A binder for this site on 50S ribosomal protein L9 from Bdellovibrio bacteriovorus has to handle mixed chemistry. Greasy phenylalanine and leucine side chains lie among lysines and acidic residues, many of them on a loop. Covering the nonpolar parts is useful only if the nearby charges keep either their water or a suitable partner.

The target sequence: MQRVAEAKKKKALAERQELLNKINGTTVTFKLAAGETDKLFGTVTTTDISKELQKMGHSVDRRDIHLEEPIKVLGQHKAVVRYSEGMEAKIQIAVERA

The starting nanobody: EVQLVESGGGLVQPGGSLRLSCTTSTSFSNVASIGWYRQAPGKQRELVASIYSDGDTDYADSMKGRFTISRDNARNTVFLEMNNLTTEDTAVYYCNAYVWVGRIYVTAYWGQGTQVTVSS

Computed backbone of the complex, before any changes:
């Protein structure tokens, strides 16, 4: 019983690390309308980023995605997918005028 | 499909006033922003004024103080009050709306335009 639990935990950690390796340094692109000052009509959230990553084939829970500030304008933004200390990936969020 | 119907354009003397209206075929609860652009012959289309769903407004600098945008949510209608008109204000005025099609995505709709002519 304990050997099976340890094997499952090791497999889960390996799968997360493999996912992080695949997404580290990638760009998630949103093509959105914006007002005259590049202000978006809404806010791009971690939920939106999670959904876009899912479309790219990467299953990442929104709670593991971190933004320094809400994304409210066009341009380049950074997000971090973090599971624990030392298990993280940095991704670029490109918000382009549609 | 959303339709925008403009009215209130016409001929006015310098110093005069006009009120433009634009009625949408959709509820303003579906509209992220609505407003007015204009295009004079040989010029690029330019913002006049917009009003956002949160009530925030955006005016081109040259229109500030002379033009006022407002809306009537119950009638799905946006208004542009234009005062102290000059010949420089002669243009086709277009109603423009951004309508939600997803959580962060919009589609733009444009009216057919209404002519405003300021002439002696």
């Amino acid at each position: 019983m304990q050997r099976v639990a340890e094997a499952k935990k090791k497999k889960a950690l390996a799968e997360r690390q493999e996912l992080l390796n695949k997404i580290n340094g990638t760009t998630v692109t949103f093509k959105l309308a914006a007002g005259e000052t590049d202000k978006l009509f809404g806010t791009v959230t971690t939920t939106d980023i999670s959904k876009e990553l899912q479309k790219m084939g990467h299953s990442v829970d929104r709670r593991d995605i971190h933004l320094e500030e809400p994304i409210k304008v066009l341009g380049q933004h950074k997000a971090v997918v973090r599971y624990s200390e030392g298990m993280e990936a940095k991704i670029q969020i490109a918000v382009e005028r549609a | 499909e959303v339709q925008l119907v403009e009215s209130g354009g016409g001929l006015v003397q310098p110093g005069g006033s006009l009120r433009l209206s634009c009625t949408t075929s959709t509820s303003f609860s579906n509209v992220a922003s609505i407003g007015w652009y204009r295009q004079a012959p040989g010029k690029q289309r330019e913002l006049v004024a917009s009003i956002y769903s949160d009530g925030d407004t955006d005016y081109a600098d040259s229109m500030k103080g002379r033009f006022t945008i407002s809306r009537d949510n119950a009638r799905n209608t946006v208004f542009l009050e234009m005062n102290n008109l000059t010949t420089e204000d002669t243009a086709v005025y277009y109603c423009n709306a951004y309508v939600w099609v997803g959580r962060i995505y919009v589609t733009a709709y444009w009216g057919q335009g209404t002519q405003v002519t300021v002439s002696s």

Every structure and outcome here is computed, and no binding has been measured. Numbering runs sequentially along each chain, without an antibody numbering scheme.

In the starting model, the binder's A32, S33, Y52, Y98, W100 and V106 gather around target F41, while its I104 and Y105 lie against target L32. Binder D56 pairs with target K39, and binder R103 with target D48. Each mutant is built on the current lead and compared with it.

The first substitution is V to T at position 106 in CDR3, and the predicted outcome is an improvement. Valine rests against target F41, whereas threonine only grazes F41 and A33. Threonine is similar in size but carries a hydroxyl, which may suit a partly wet edge, though the lighter contact does not itself explain the gain. This mutant becomes the current lead.

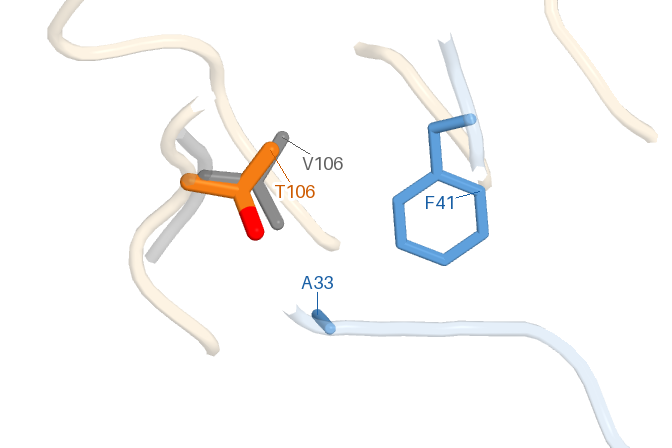
V to T at position 106 beside target A33 and F41, with the old side chain gray, the new one orange and target residues blue. Dashes in these pictures mark polar contacts in a single prediction; a bond that most other predictions lack is treated as absent in the text.

With R to H at position 103 and T to I at position 106, the target is predicted to be engaged far worse, and no reliable pose emerges. The CDR3 arginine forms a salt bridge with target D48 and a hydrogen bond to the backbone of T43. Histidine is shorter and mostly neutral, so probably struggles to do both, but the isoleucine may share the blame.

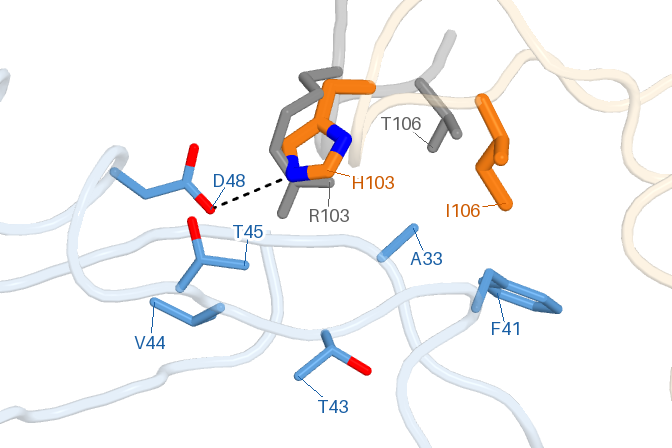
The substitutions at 103 and 106, with target A33, F41, T43 and D48.

Next come Y to F at position 98, R to S at position 103 and Y to W at position 105, all in CDR3. The computed verdict is strongly detrimental. Phenylalanine still covers target A33 and F41, and tryptophan adds F30 to the contact with L32. Serine hydrogen-bonds to target D48, but the salt bridge and the T43 backbone bond are gone. That loss is a plausible cause, although it is not isolated.

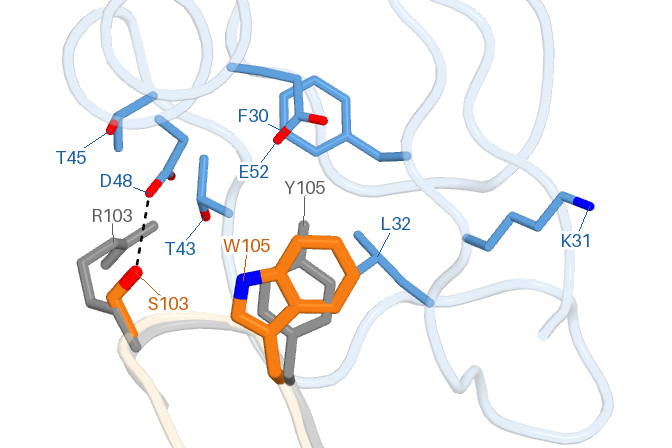
The substitutions at 103 and 105, with target F30, L32, T43 and D48.

The mutant with Y to M at position 98 and W to Y at position 100 is expected to grip far less tightly. In the lead, both CDR3 rings lie against target F41. A flexible chain and a smaller ring may enclose it less well, but the model finds no dependable pose to inspect.

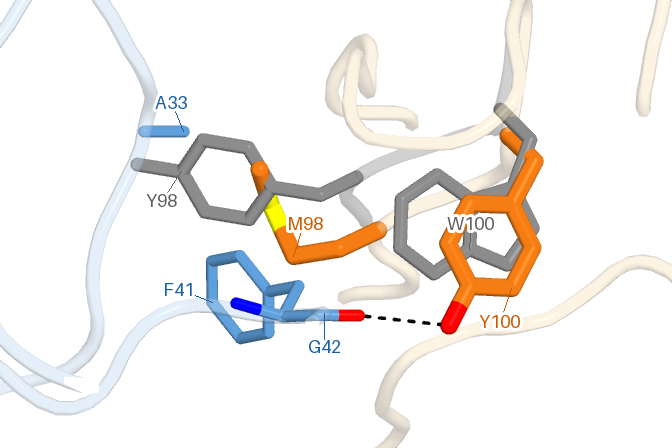
The substitutions at 98 and 100, with target A33, F41 and G42.

For W to T at position 100 with R to Q at position 103, the predicted result is a large loss, with the binder's placement uncertain. Threonine offers target F41 much less surface than tryptophan, and glutamine has no charge for target D48. Either could be responsible.

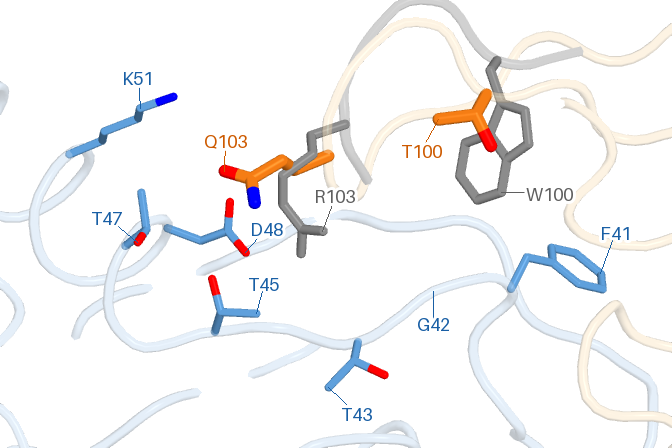
The substitutions at 100 and 103, with target F41, T43 and D48.

With S to T at position 33 in CDR1, W to I at position 100 and Y to F at position 105, modelled engagement is far poorer and no pose is trustworthy. The first two alter side chains touching target F41, and the third removes a hydroxyl from the ring on target L32. Losing tryptophan's broad face is the most drastic change chemically, but the effects cannot be separated.

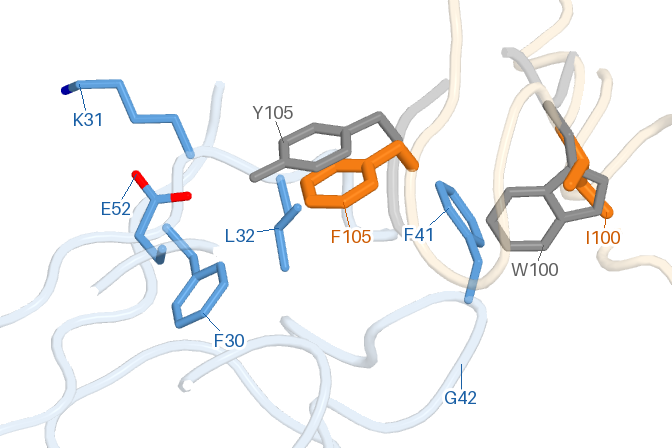
The substitutions at 100 and 105, with target F30, L32 and F41.

On its own, Y to K at position 98 is judged strongly detrimental in the prediction, and the binder finds no convincing placement. Tyrosine covers target A33 and F41, so lysine presumably takes away a flat packing surface while bringing a charge into a nonpolar spot.

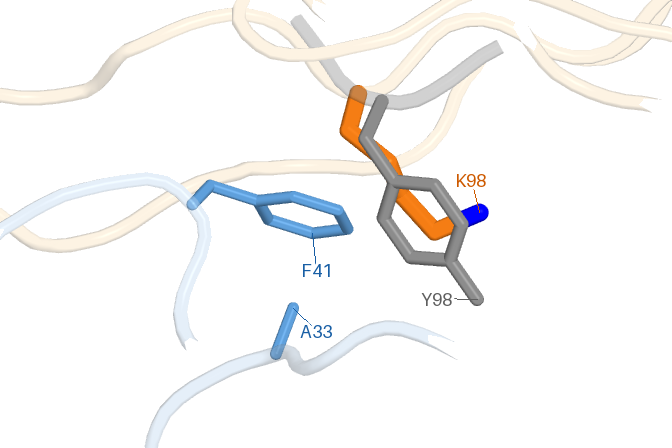
Y to K at position 98, with target A33 and F41.

The mutant with D to F at position 58 in CDR2 is predicted to hold the target less tightly. Aspartate only brushes target E36 and T37, while phenylalanine presses against both. The added contact brings no benefit here, and the contacts do not show why.

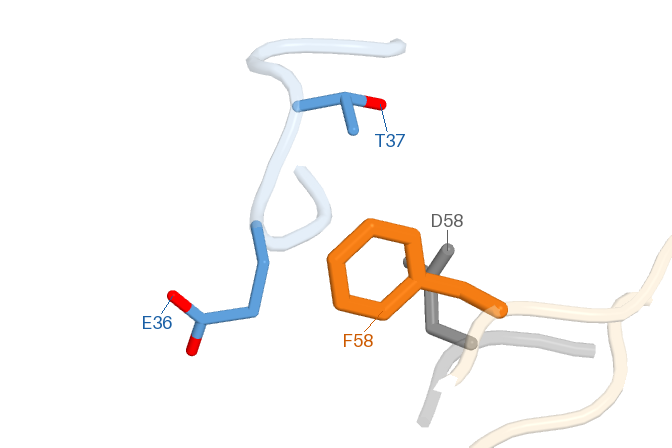
D to F at position 58, with target E36 and T37.

Combining S to P at position 33 with Y to K at position 98 gives a large predicted loss and no credible pose. Both original residues touch target F41. Proline could strain CDR1, but the lysine alone already does comparable damage, so this says little about proline.

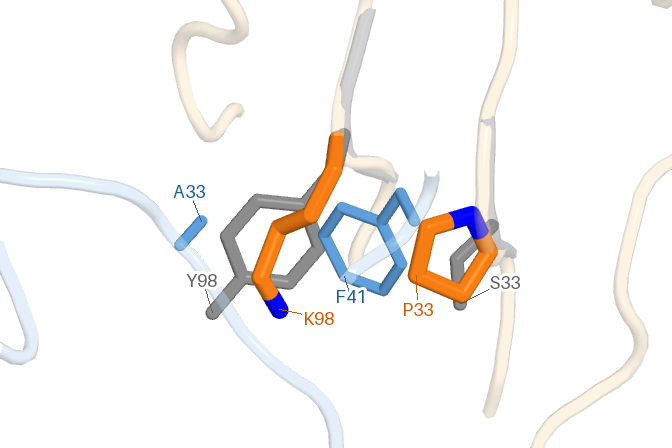
The substitutions at 33 and 98, laid onto the earlier design's pose, with target A33 and F41.

With Y to K at position 52 in CDR2, the target is expected to be engaged about as well as before. Lysine keeps the contact with target F41 and adds a hydrogen bond to the L40 backbone. It also brings positive charge near target K39, and binder D54 loses its salt bridge to that residue. These effects may cancel, and the current lead stays.

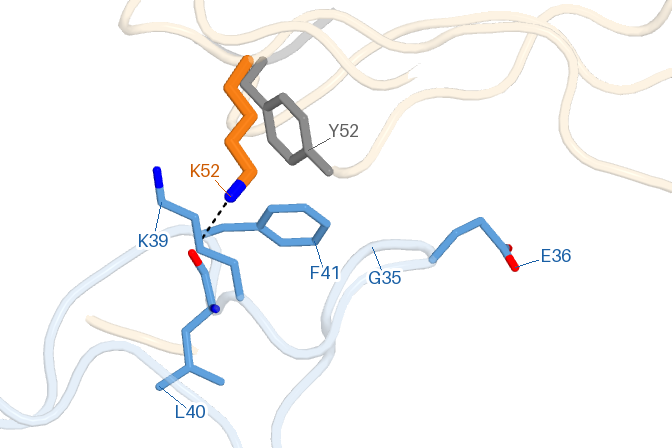
Y to K at position 52, with target K39, L40 and F41.

The next mutant has S to A at position 33, Y to Q at position 52 and A to K at position 108, and the computed verdict is beneficial. Alanine and glutamine both keep contact with target F41, while CDR3 position 108 has no lasting target contact before or after. The binder's framework Y37 loses its hydrogen bond to target E36. Glutamine may pack without lysine's repulsion of K39, but no single substitution can take the credit. All three carry forward into the new lead.

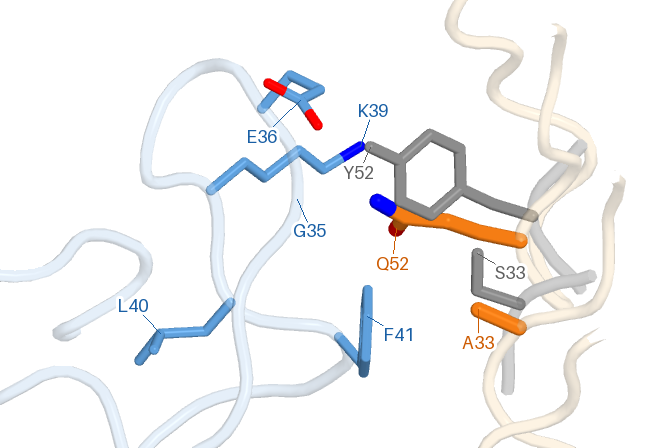
The substitutions at 33 and 52, with target E36, K39, L40 and F41.

With D to E at position 56 in CDR2 and W to M at position 100, the modelled grip is far weaker. Glutamate preserves the salt bridge to target K39. Methionine, however, fails to keep tryptophan's contact with target F41, and binder R103 stops packing against target D48. This points toward position 100, without clearing the glutamate.

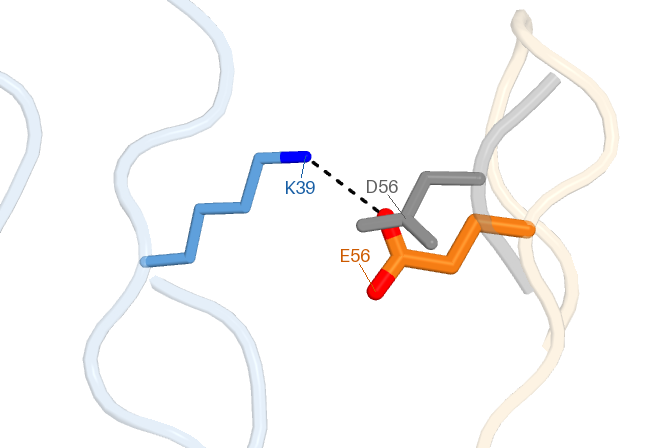
D to E at position 56, with target K39.

In CDR2, D to V at position 54, D to Q at position 56 and D to R at position 58 together give a large predicted loss. The salt bridges from 54 and 56 to target K39 vanish, and neither replacement finds a stable contact. Arginine lies against target E36, which aspartate only skims, and binder R103 again loses its packing on D48. Leaving K39 without acidic partners is a likely cost.

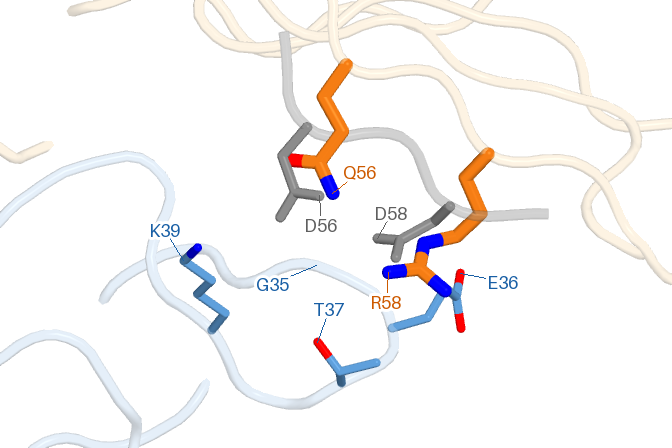
The substitutions at 56 and 58, with target G35, E36, T37 and K39.

With D to F at position 58 and T to E at position 107 in CDR3, the target is predicted to be engaged better. Phenylalanine settles against target E36, replacing a light touch on G35 and E36, while neither residue at 107 makes a persistent contact. The same phenylalanine was unfavorable alone in an earlier lead, so the difference could come from the glutamate, the intervening substitutions or both. The pair joins the current lead.

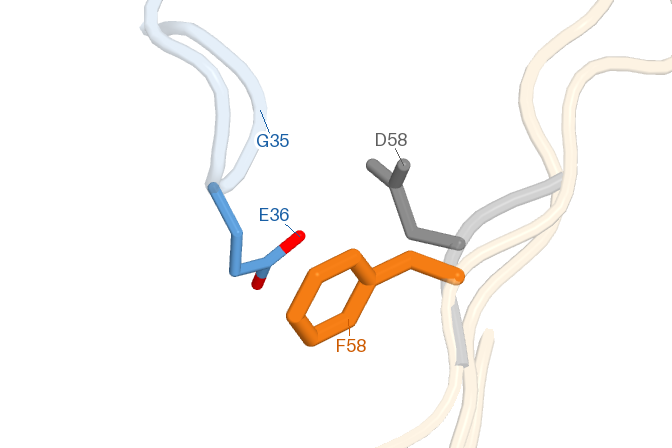
D to F at position 58, with target G35 and E36.

Next are D to Q at position 56, Y to L at position 105 and T to F at position 106. The computed verdict is strongly detrimental, with no well-defined pose. The mutant gives up a charge facing target K39 and a ring on L32, and adds bulk beside A33 and F41. Any of these might disturb the fit.

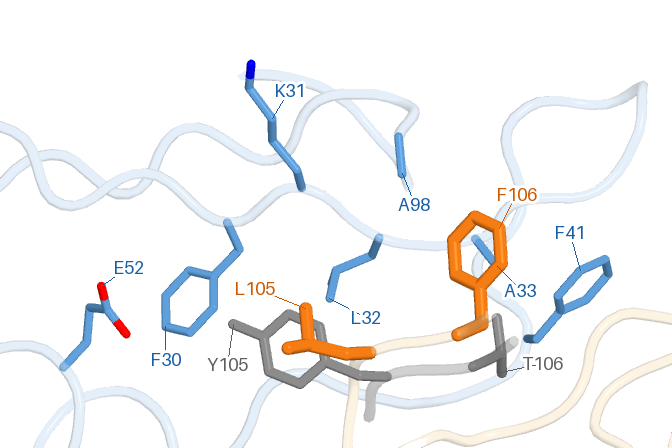
The substitutions at 105 and 106, with target L32, A33 and F41.

The mutant with Y to S at position 98 and Y to F at position 105 is expected to grip far less tightly. Phenylalanine still lies on target L32, but serine loses target A33 and scarcely reaches F41. The missing ring at 98 seems the likelier cause.

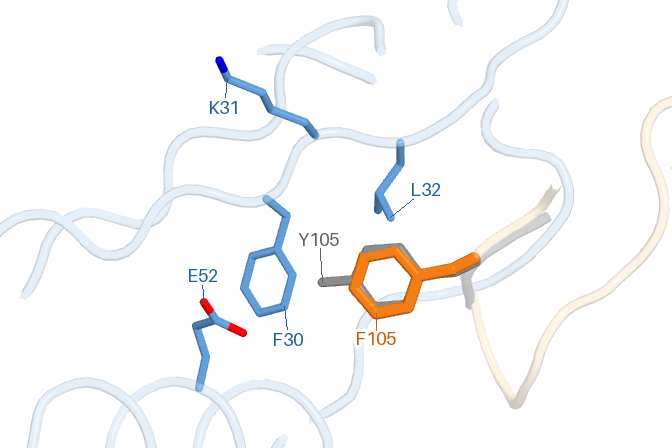
Y to F at position 105, with target F30 and L32.

The best design overall carries A33, Q52, F58, T106, E107 and K108. It is predicted to bind far better than the start, with a confidently modelled interface.

Its sequence: EVQLVESGGGLVQPGGSLRLSCTTSTSFSNVAAIGWYRQAPGKQRELVASIQSDGDTFYADSMKGRFTISRDNARNTVFLEMNNLTTEDTAVYYCNAYVWVGRIYTEKYWGQGTQVTVSS

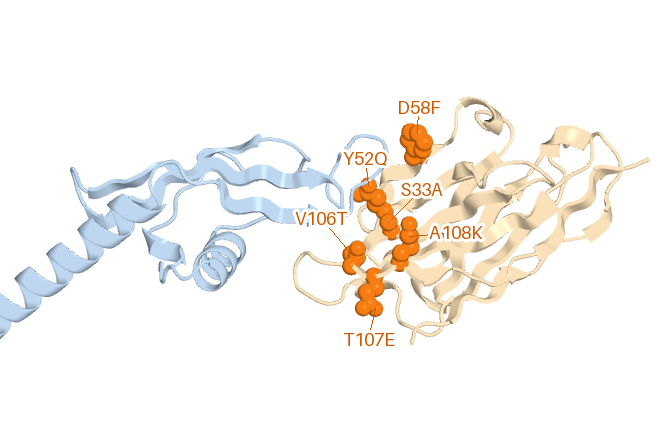
The final complex, with the target pale blue, the binder pale orange and side chains that differ from the start as orange spheres.

The predictions favor a binder that encloses target F41 with large aromatics at 98 and 100, supported by small residues at 32 and 33. Position 52 touches the same ring but accepts a polar side chain such as glutamine. Binder I104 and Y105 supply nonpolar cover for target L32, and I104 also reaches F30. Around this core, the models favor aspartates at 54 and 56 for target K39, and arginine at 103 for target D48 and the T43 backbone. Threonine is preferred to valine at 106, while phenylalanine at 58 depends on its context.

The clearest thing to avoid is lysine at 98. Replacing W100 or R103, or removing the acids facing K39, also accompanies large predicted losses, though always alongside other substitutions.